Q: The target is an Lrp/AsnC family transcriptional regulator from Bacillales: MEYQIDELDRGIIRMLSKDGRLPFSEIANALDVTEKTIRLRYKNLVQNKIIEVVGVVNPIALGLKAGAIIQIKTEQRMMAKVKEELSTLKEVRYITMTSGDYPLLIQINVRSQEDIRDCVLNLDRIEGITAINTIIQLENYKNTFEYL

The starting design is a 94-residue minibinder: GEEKRFYLKQMDELQKVMDKVKDAFKELLKKTDDPEKRKRIERAERRLEEIEKQFDNYQERARKSDDPEEVKAFYLLAEIMVLRAQLLLRRALR

Folding the sequences together gives this model.
């Protein structure tokens, strides 16, 4: 049975999505419930992996001034191994399965465009990868974690 | 602009390198009699065809773009395709 979130849970999620450091007392006042209730609901949301509260850094401030989206085609039998290897790469920030001829998509953040080249050449060495399509990111207009 | 013309000229030079890689694969296949090695070389040639198709696409997109940053990005991608082609040949020669 899947965990079900209700309207109170949605209210907590909305508030924490904008400021993850909000005190439970402020959330409780805004949602007209007790602080104890918020604390219990937050615990459940975290335990069920509904929310995760973390600091988000601007990669440019870390000198990561270049980014790319890379589509990867694999031999079907090698998919699990390739996903595991990609997961170990520090520059890989996002891995997903997509429809179409390129079933894997990753996003990388690196220091320079030369590092994109090095990343692609390293990917080419991974057994099971049969094709790579690299899309250099020129400008980022929106990157948000607010779903509500 | 003049920067765009420079990168397009550099891509024409990269095309010459790509053509040399293609010729080297054809010569390698002519000299190889072992059926298992021939299969490996033919697989590499199919990967080279995909690489060249991507190279051609980047070159065309660079010609169409009026954004200098985009032209530079397509040049980088074209250079990567040539480097991948050269790596593919190096592996086939082993």
């Amino acid at each position: 049975m899947e965990y079900q979130i209700d309207e109170l849970d949605r209210g907590i999620i909305r508030m924490l999505s904008k400021d993850g450091r909000l005190p439970f007392s402020e959330i409780a006042n805004a949602l007209d419930v007790t602080e104890k209730t918020i604390r219990l609901r937050y615990k459940n949301l975290v335990q069920n992996k509904i929310i995760e509260v973390v600091g988000v850094v601007n990669p440019i401030a870390l000198g990561l001034k270049a980014g790319a989206i890379i589509q990867i085609k694999t031999e079907q039998r090698m998919m699990a191994k390739v996903k595991e290897e990609l997961s170990t790469l520090k520059e890989v920030r996002y891995i997903t399965m997509t429809s179409g001829d390129y079933p894997l998509l990753i996003q990388i953040n690196v220091r320079s465009q030369e590092d994109i080249r090095d990343c692609v050449l390293n990917l080419d060495r991974i057994e099971g990868i049969t094709a790579i399509n690299t899309i250099i990111q020129l400008e980022n207009y929106k990157n948000t974690f607010e779903y509500l | 602009g003049e920067e765009k013309r420079f990168y397009l000229k550099q891509m024409d030079e990269l095309q010459k390198v790509m053509d040399k890689v293609k010729d080297a694969f054809k010569e390698l296949l002519k000299k190889t009699d072992d059926p298992e090695k021939r299969k490996r070389i033919e697989r590499a040639e199919r990967r080279l065809e995909e690489i060249e198709k991507q190279f051609d696409n980047y070159q065309e997109r660079a010609r169409k773009s009026d954004d200098p940053e985009e032209v530079k990005a397509f040049y980088l991608l074209a250079e990567i395709m040539v480097l991948r082609a050269q790596l593919l040949l190096r592996r086939a020669l082993r």

Where do they meet?

A: Binder helix 3 lies against a target helix bearing Q113, R117, V120 and D124, and a strand bearing T134 and I136. Helix 2 hydrogen-bonds to target I132 and N133. All structures and outcomes here are computed predictions, not measurements, and real binding may differ.

Q: Will R84E, in helix 3, let the binder engage more strongly in the prediction?

A: No, less strongly. R84 forms a salt bridge with target D124, whereas the variant has no reliable pose. In this setting, like charges may repel. The starting design remains the parent.

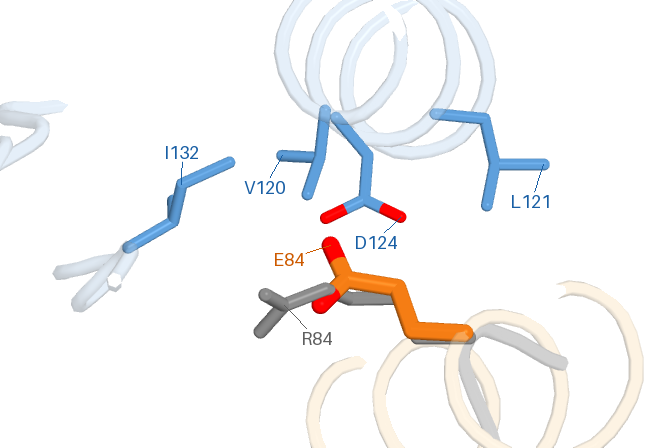
R84E laid onto the parent's pose, with the old side chain gray, the new one orange, and target V120, L121, D124 and I132 blue. Dashes in these pictures mark polar contacts in a single prediction; the text goes by what most predictions agree on, which may be fewer bonds.

Q: Is the helix 3 variant with L76K, I80T and L83M expected to bind more or less avidly?

A: Less avidly, and the prediction cannot place it with confidence. The original side chains together cover target Q113, R117, V120 and I136. Making that face more polar probably hurts, though no single mutation can be blamed. The parent stays.

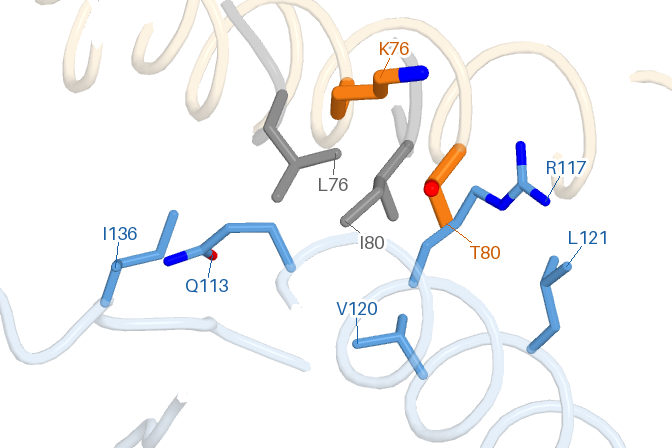
I80T and L76K with target Q113, R117, V120, L121 and I136.

Q: How do L77Q, R84E and L87F affect the predicted favourability of binding?

A: It goes up, making this the new parent. The pose shifts. Where L77 rested against target T134 and I136, Q77 hydrogen-bonds to their backbone. E84 gives up the bridge to target D124 and hydrogen-bonds to the side chain and backbone of T134. F87 meets target D124 and I129 through A131, where leucine had no lasting contact.

Since R84E loses alone, its effect seems to depend on its companions and the pose.

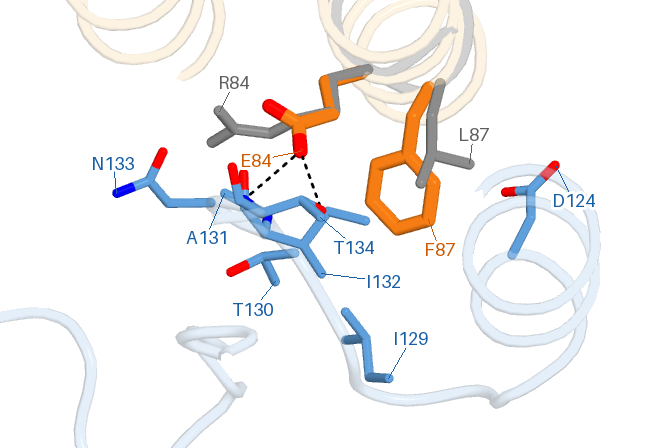
R84E and L87F, with the old binder laid onto the new pose beside target D124 and I129 through T134.

Q: Will E70L, early in helix 3, strengthen predicted binding?

A: Yes, it is predicted to, and it is kept. In this parent E70 has no stable contact, while leucine grazes target L138. A nonpolar neighbour may suit L138, but so light a touch explains little.

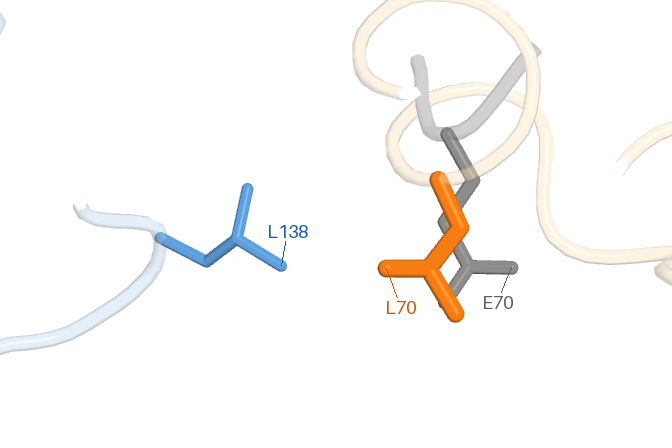
E70L with target L138.

Q: Should the variant with R47D and R90K bind more or less avidly in the model?

A: More avidly, by prediction, and both carry forward. On helix 2, R47 hydrogen-bonds to target Y102, N133 and the I132 backbone; D47 instead forms a salt bridge with target K73. K90 preserves arginine's bridge to target D124. The new charge pair is a plausible cause, though it is not isolated.

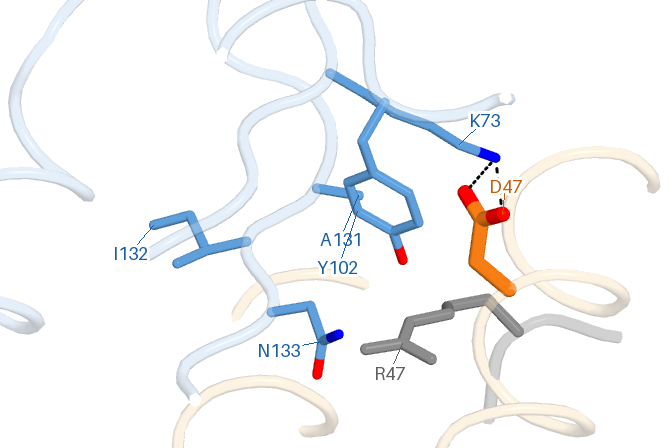
R47D with target K73, Y102, A131, I132 and N133.

Q: What does A73G do to the computed favourability of binding?

A: It goes down, so alanine stays. Binder A73 brushes target Q113, I136 and L138, and glycine no longer reaches L138. Glycine's flexibility may also destabilise helix 3.

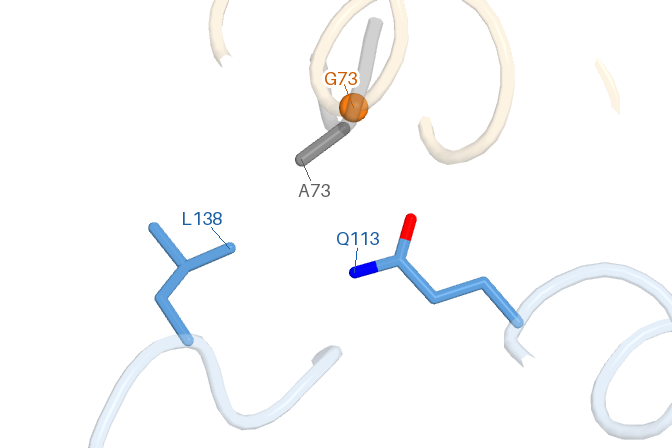
A73G with target Q113 and L138.

Q: Will A73F with E79L give stronger modelled binding?

A: No, it is predicted to be far weaker, with no dependable pose, and both are dropped. Phenylalanine may crowd the spot where alanine skims the target, and leucine cannot keep E79's salt bridge to target R117. Either or both could be responsible.

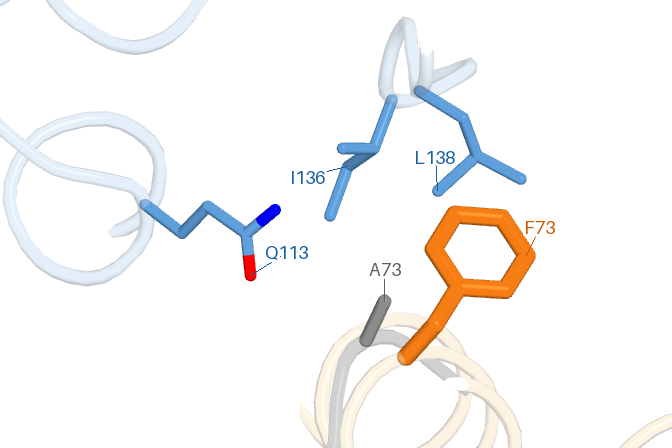
A73F with target Q113, I136 and L138.

Q: Is the variant with I41V and I80L predicted to bind more or less avidly?

A: Less avidly, so the parent stands. Position 41, in helix 2, makes no consistent contact either way. Both side chains at 80 meet target R117, V120 and T134, but leucine trades I116 for I136. Isoleucine's branching may fit better, although an effect of V41 on the fold cannot be excluded.

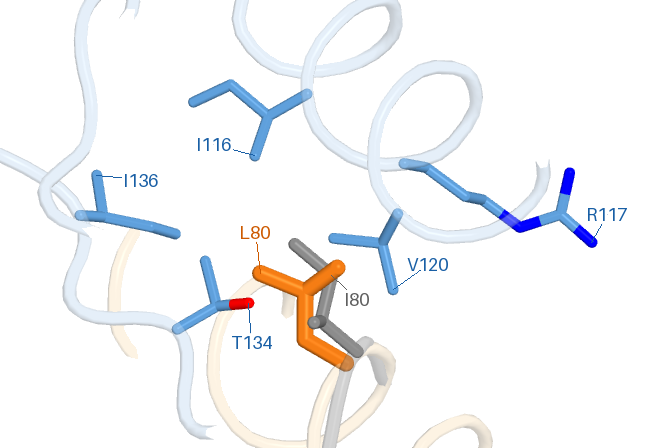
I80L with target I116, R117, V120, T134 and I136.

Q: How does the expected favourability of binding respond to E79D?

A: It goes up, and D79 joins the parent. Both acids pair with target R117, and binder L76 gains contact with target E114. Perhaps the shorter side chain lets the helices settle closer together.

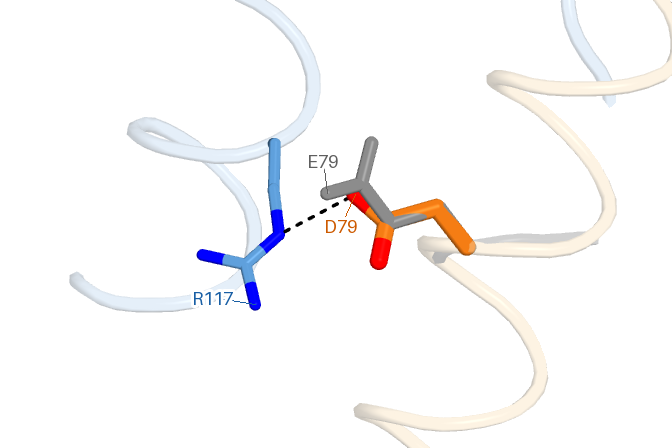
E79D with target R117.

Q: Will M11I, E50L and I51L make the modelled binder engage more strongly?

A: Yes, stronger binding is predicted, and all three are kept. None of the old residues holds a target contact, nor does I11 in helix 1. On helix 2, L50 now lies against target Y102, and L51 lightly touches I132 and N133. Binder D47 gains a hydrogen bond to Y102, while I80 loses touch with target V120. Covering the tyrosine ring may help, but the credit belongs to the group.

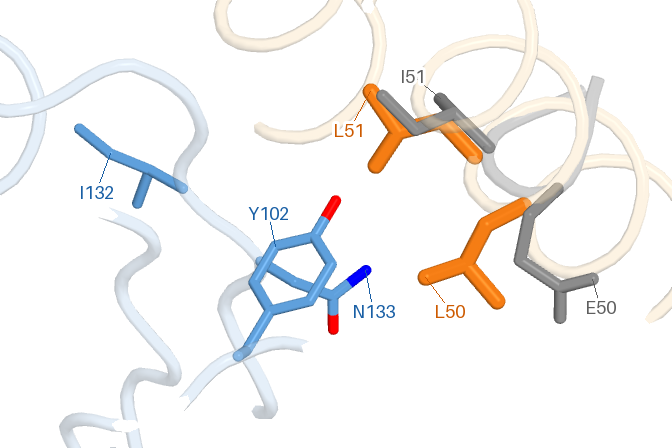
E50L and I51L with target Y102, I132 and N133.

Q: Is the K72R variant expected to bind more or less avidly?

A: About equally, so K72 stays. Either side chain reaches from helix 3 to form a salt bridge with target E114, which suggests the two are interchangeable here.

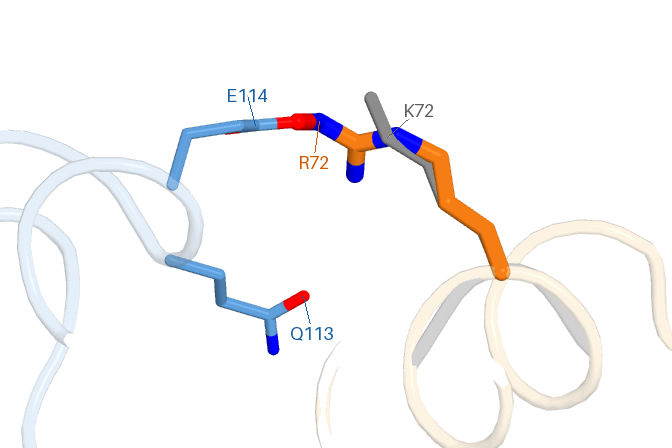
K72R with target Q113 and E114.

Q: What happens to predicted favourability with L76H?

A: It is essentially unaffected, and L76 remains. Histidine sits against target Q113 and E114 as leucine does, and these polar neighbours apparently accept either. Binder K72 loses its bridge to E114, so that pair may contribute little.

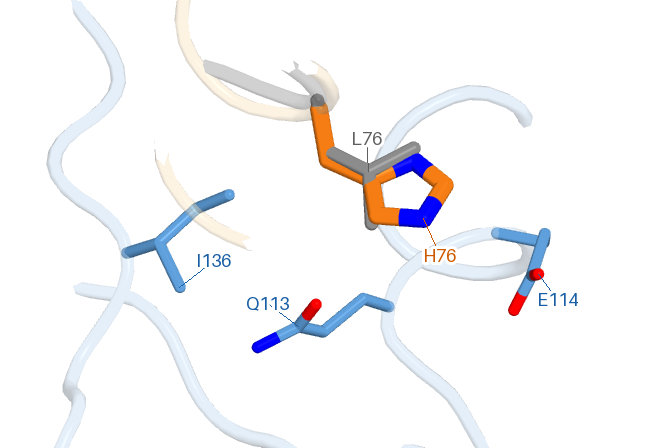
L76H with target Q113, E114 and I136.

Q: Will D47L strengthen computed binding?

A: No, it is predicted to weaken it greatly, so D47 stays. Leucine still touches target K73 and Y102, but supplies neither the salt bridge nor the hydrogen bond. Binder L50 also loses Y102. This site appears to need a polar partner, which bulk alone cannot replace.

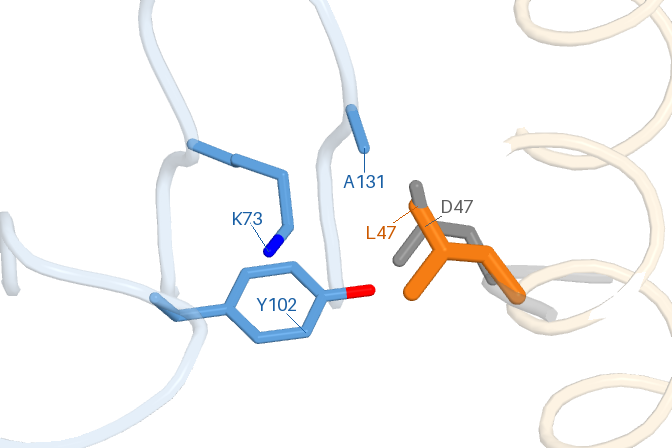
D47L with target K73, Y102 and A131.

Q: Is the variant with K9R, R43E and L76H modelled as binding more or less avidly?

A: About equally, leaving the parent unchanged. Positions 9 and 43, in helices 1 and 2, have no persistent target contact before or after. H76 again keeps leucine's contacts with target Q113 and E114, while binder K72 loses its bridge.

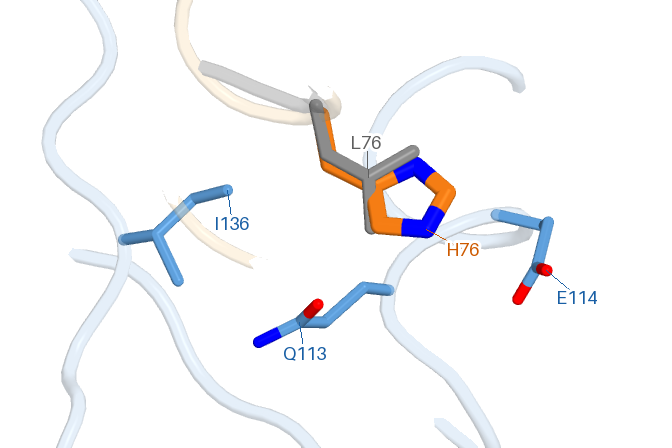
L76H beside target Q113, E114 and I136.

Q: How does E84H affect the expected favourability of binding?

A: It falls sharply, and E84 is retained. Histidine still meets target I132 and N133, adds V120 and hydrogen-bonds to the T134 side chain, but the bond to the T134 backbone is gone. In this pose, a carboxylate able to accept both bonds seems to matter more than extra packing.

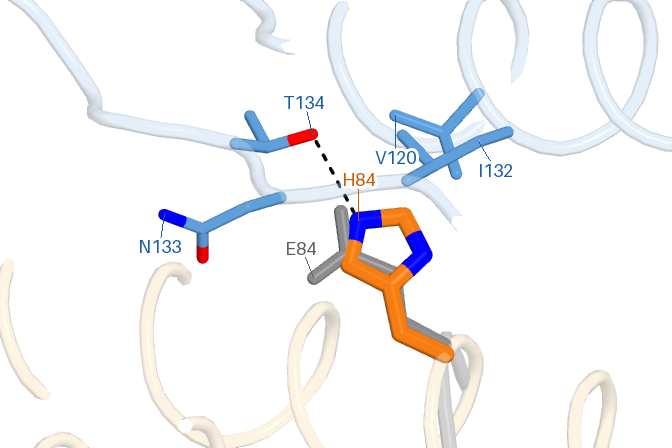
E84H with target V120, I132, N133 and T134.

Q: Will R43E alone give stronger predicted binding?

A: No, it is expected to bind about as strongly, and it is not kept. Neither side chain settles on the target, which probably explains why reversing the charge matters so little.

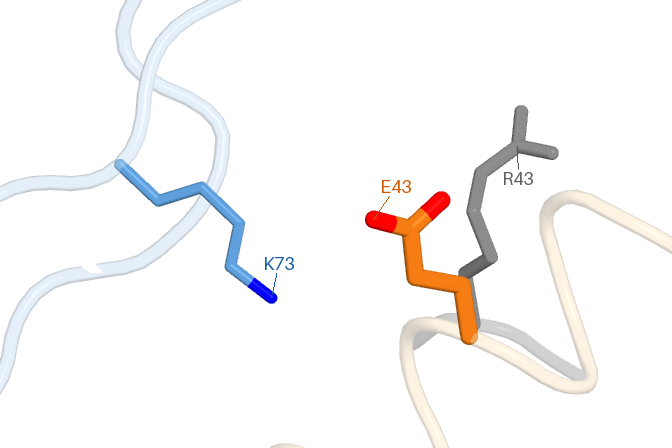
R43E with target K73.

Q: Which design is best overall?

A: The one carrying M11I, R47D, E50L, I51L, E70L, L77Q, E79D, R84E, L87F and R90K: GEEKRFYLKQIDELQKVMDKVKDAFKELLKKTDDPEKRKRIERAERDLELLEKQFDNYQERARKSDDPELVKAFYLQADIMVLEAQFLLKRALR

It is predicted to bind far better than the start, with a confidently modelled interface.

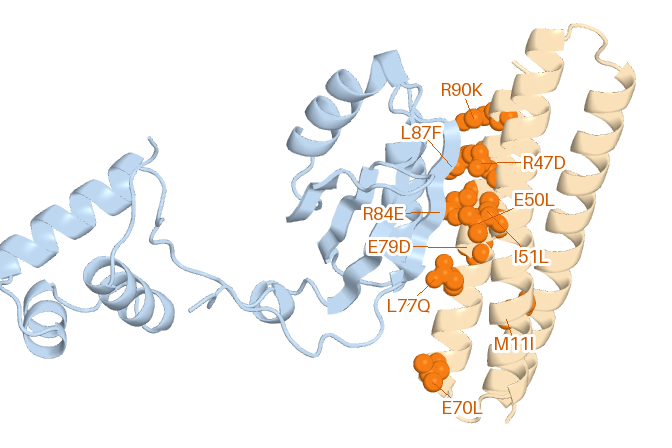
The final complex, with the target pale blue, the binder pale orange and side chains that differ from the start as orange spheres.

Q: What does this target want from a binder?

A: The predictions favour hydrogen bonds from binder Q77 and E84 to the target strand around T134, beside nonpolar I80, L83 and F87 on the target helix. Q77, E84 and F87 are best treated as a set. Around them, charges are matched: binder D47 with target K73, the short acid D79 with target R117, and binder K90 and R91 with target D124. Leucines at 50 and 70 cover target Y102 and L138, while positions 43, 72 and 76 tolerate the alternatives tried.

The predictions most disfavour leucine at 47, histidine at 84, and a bulky residue at 73 combined with loss of the acid at 79. They also count against glycine at 73, R84E alone on the starting design, and both combinations that replace I80.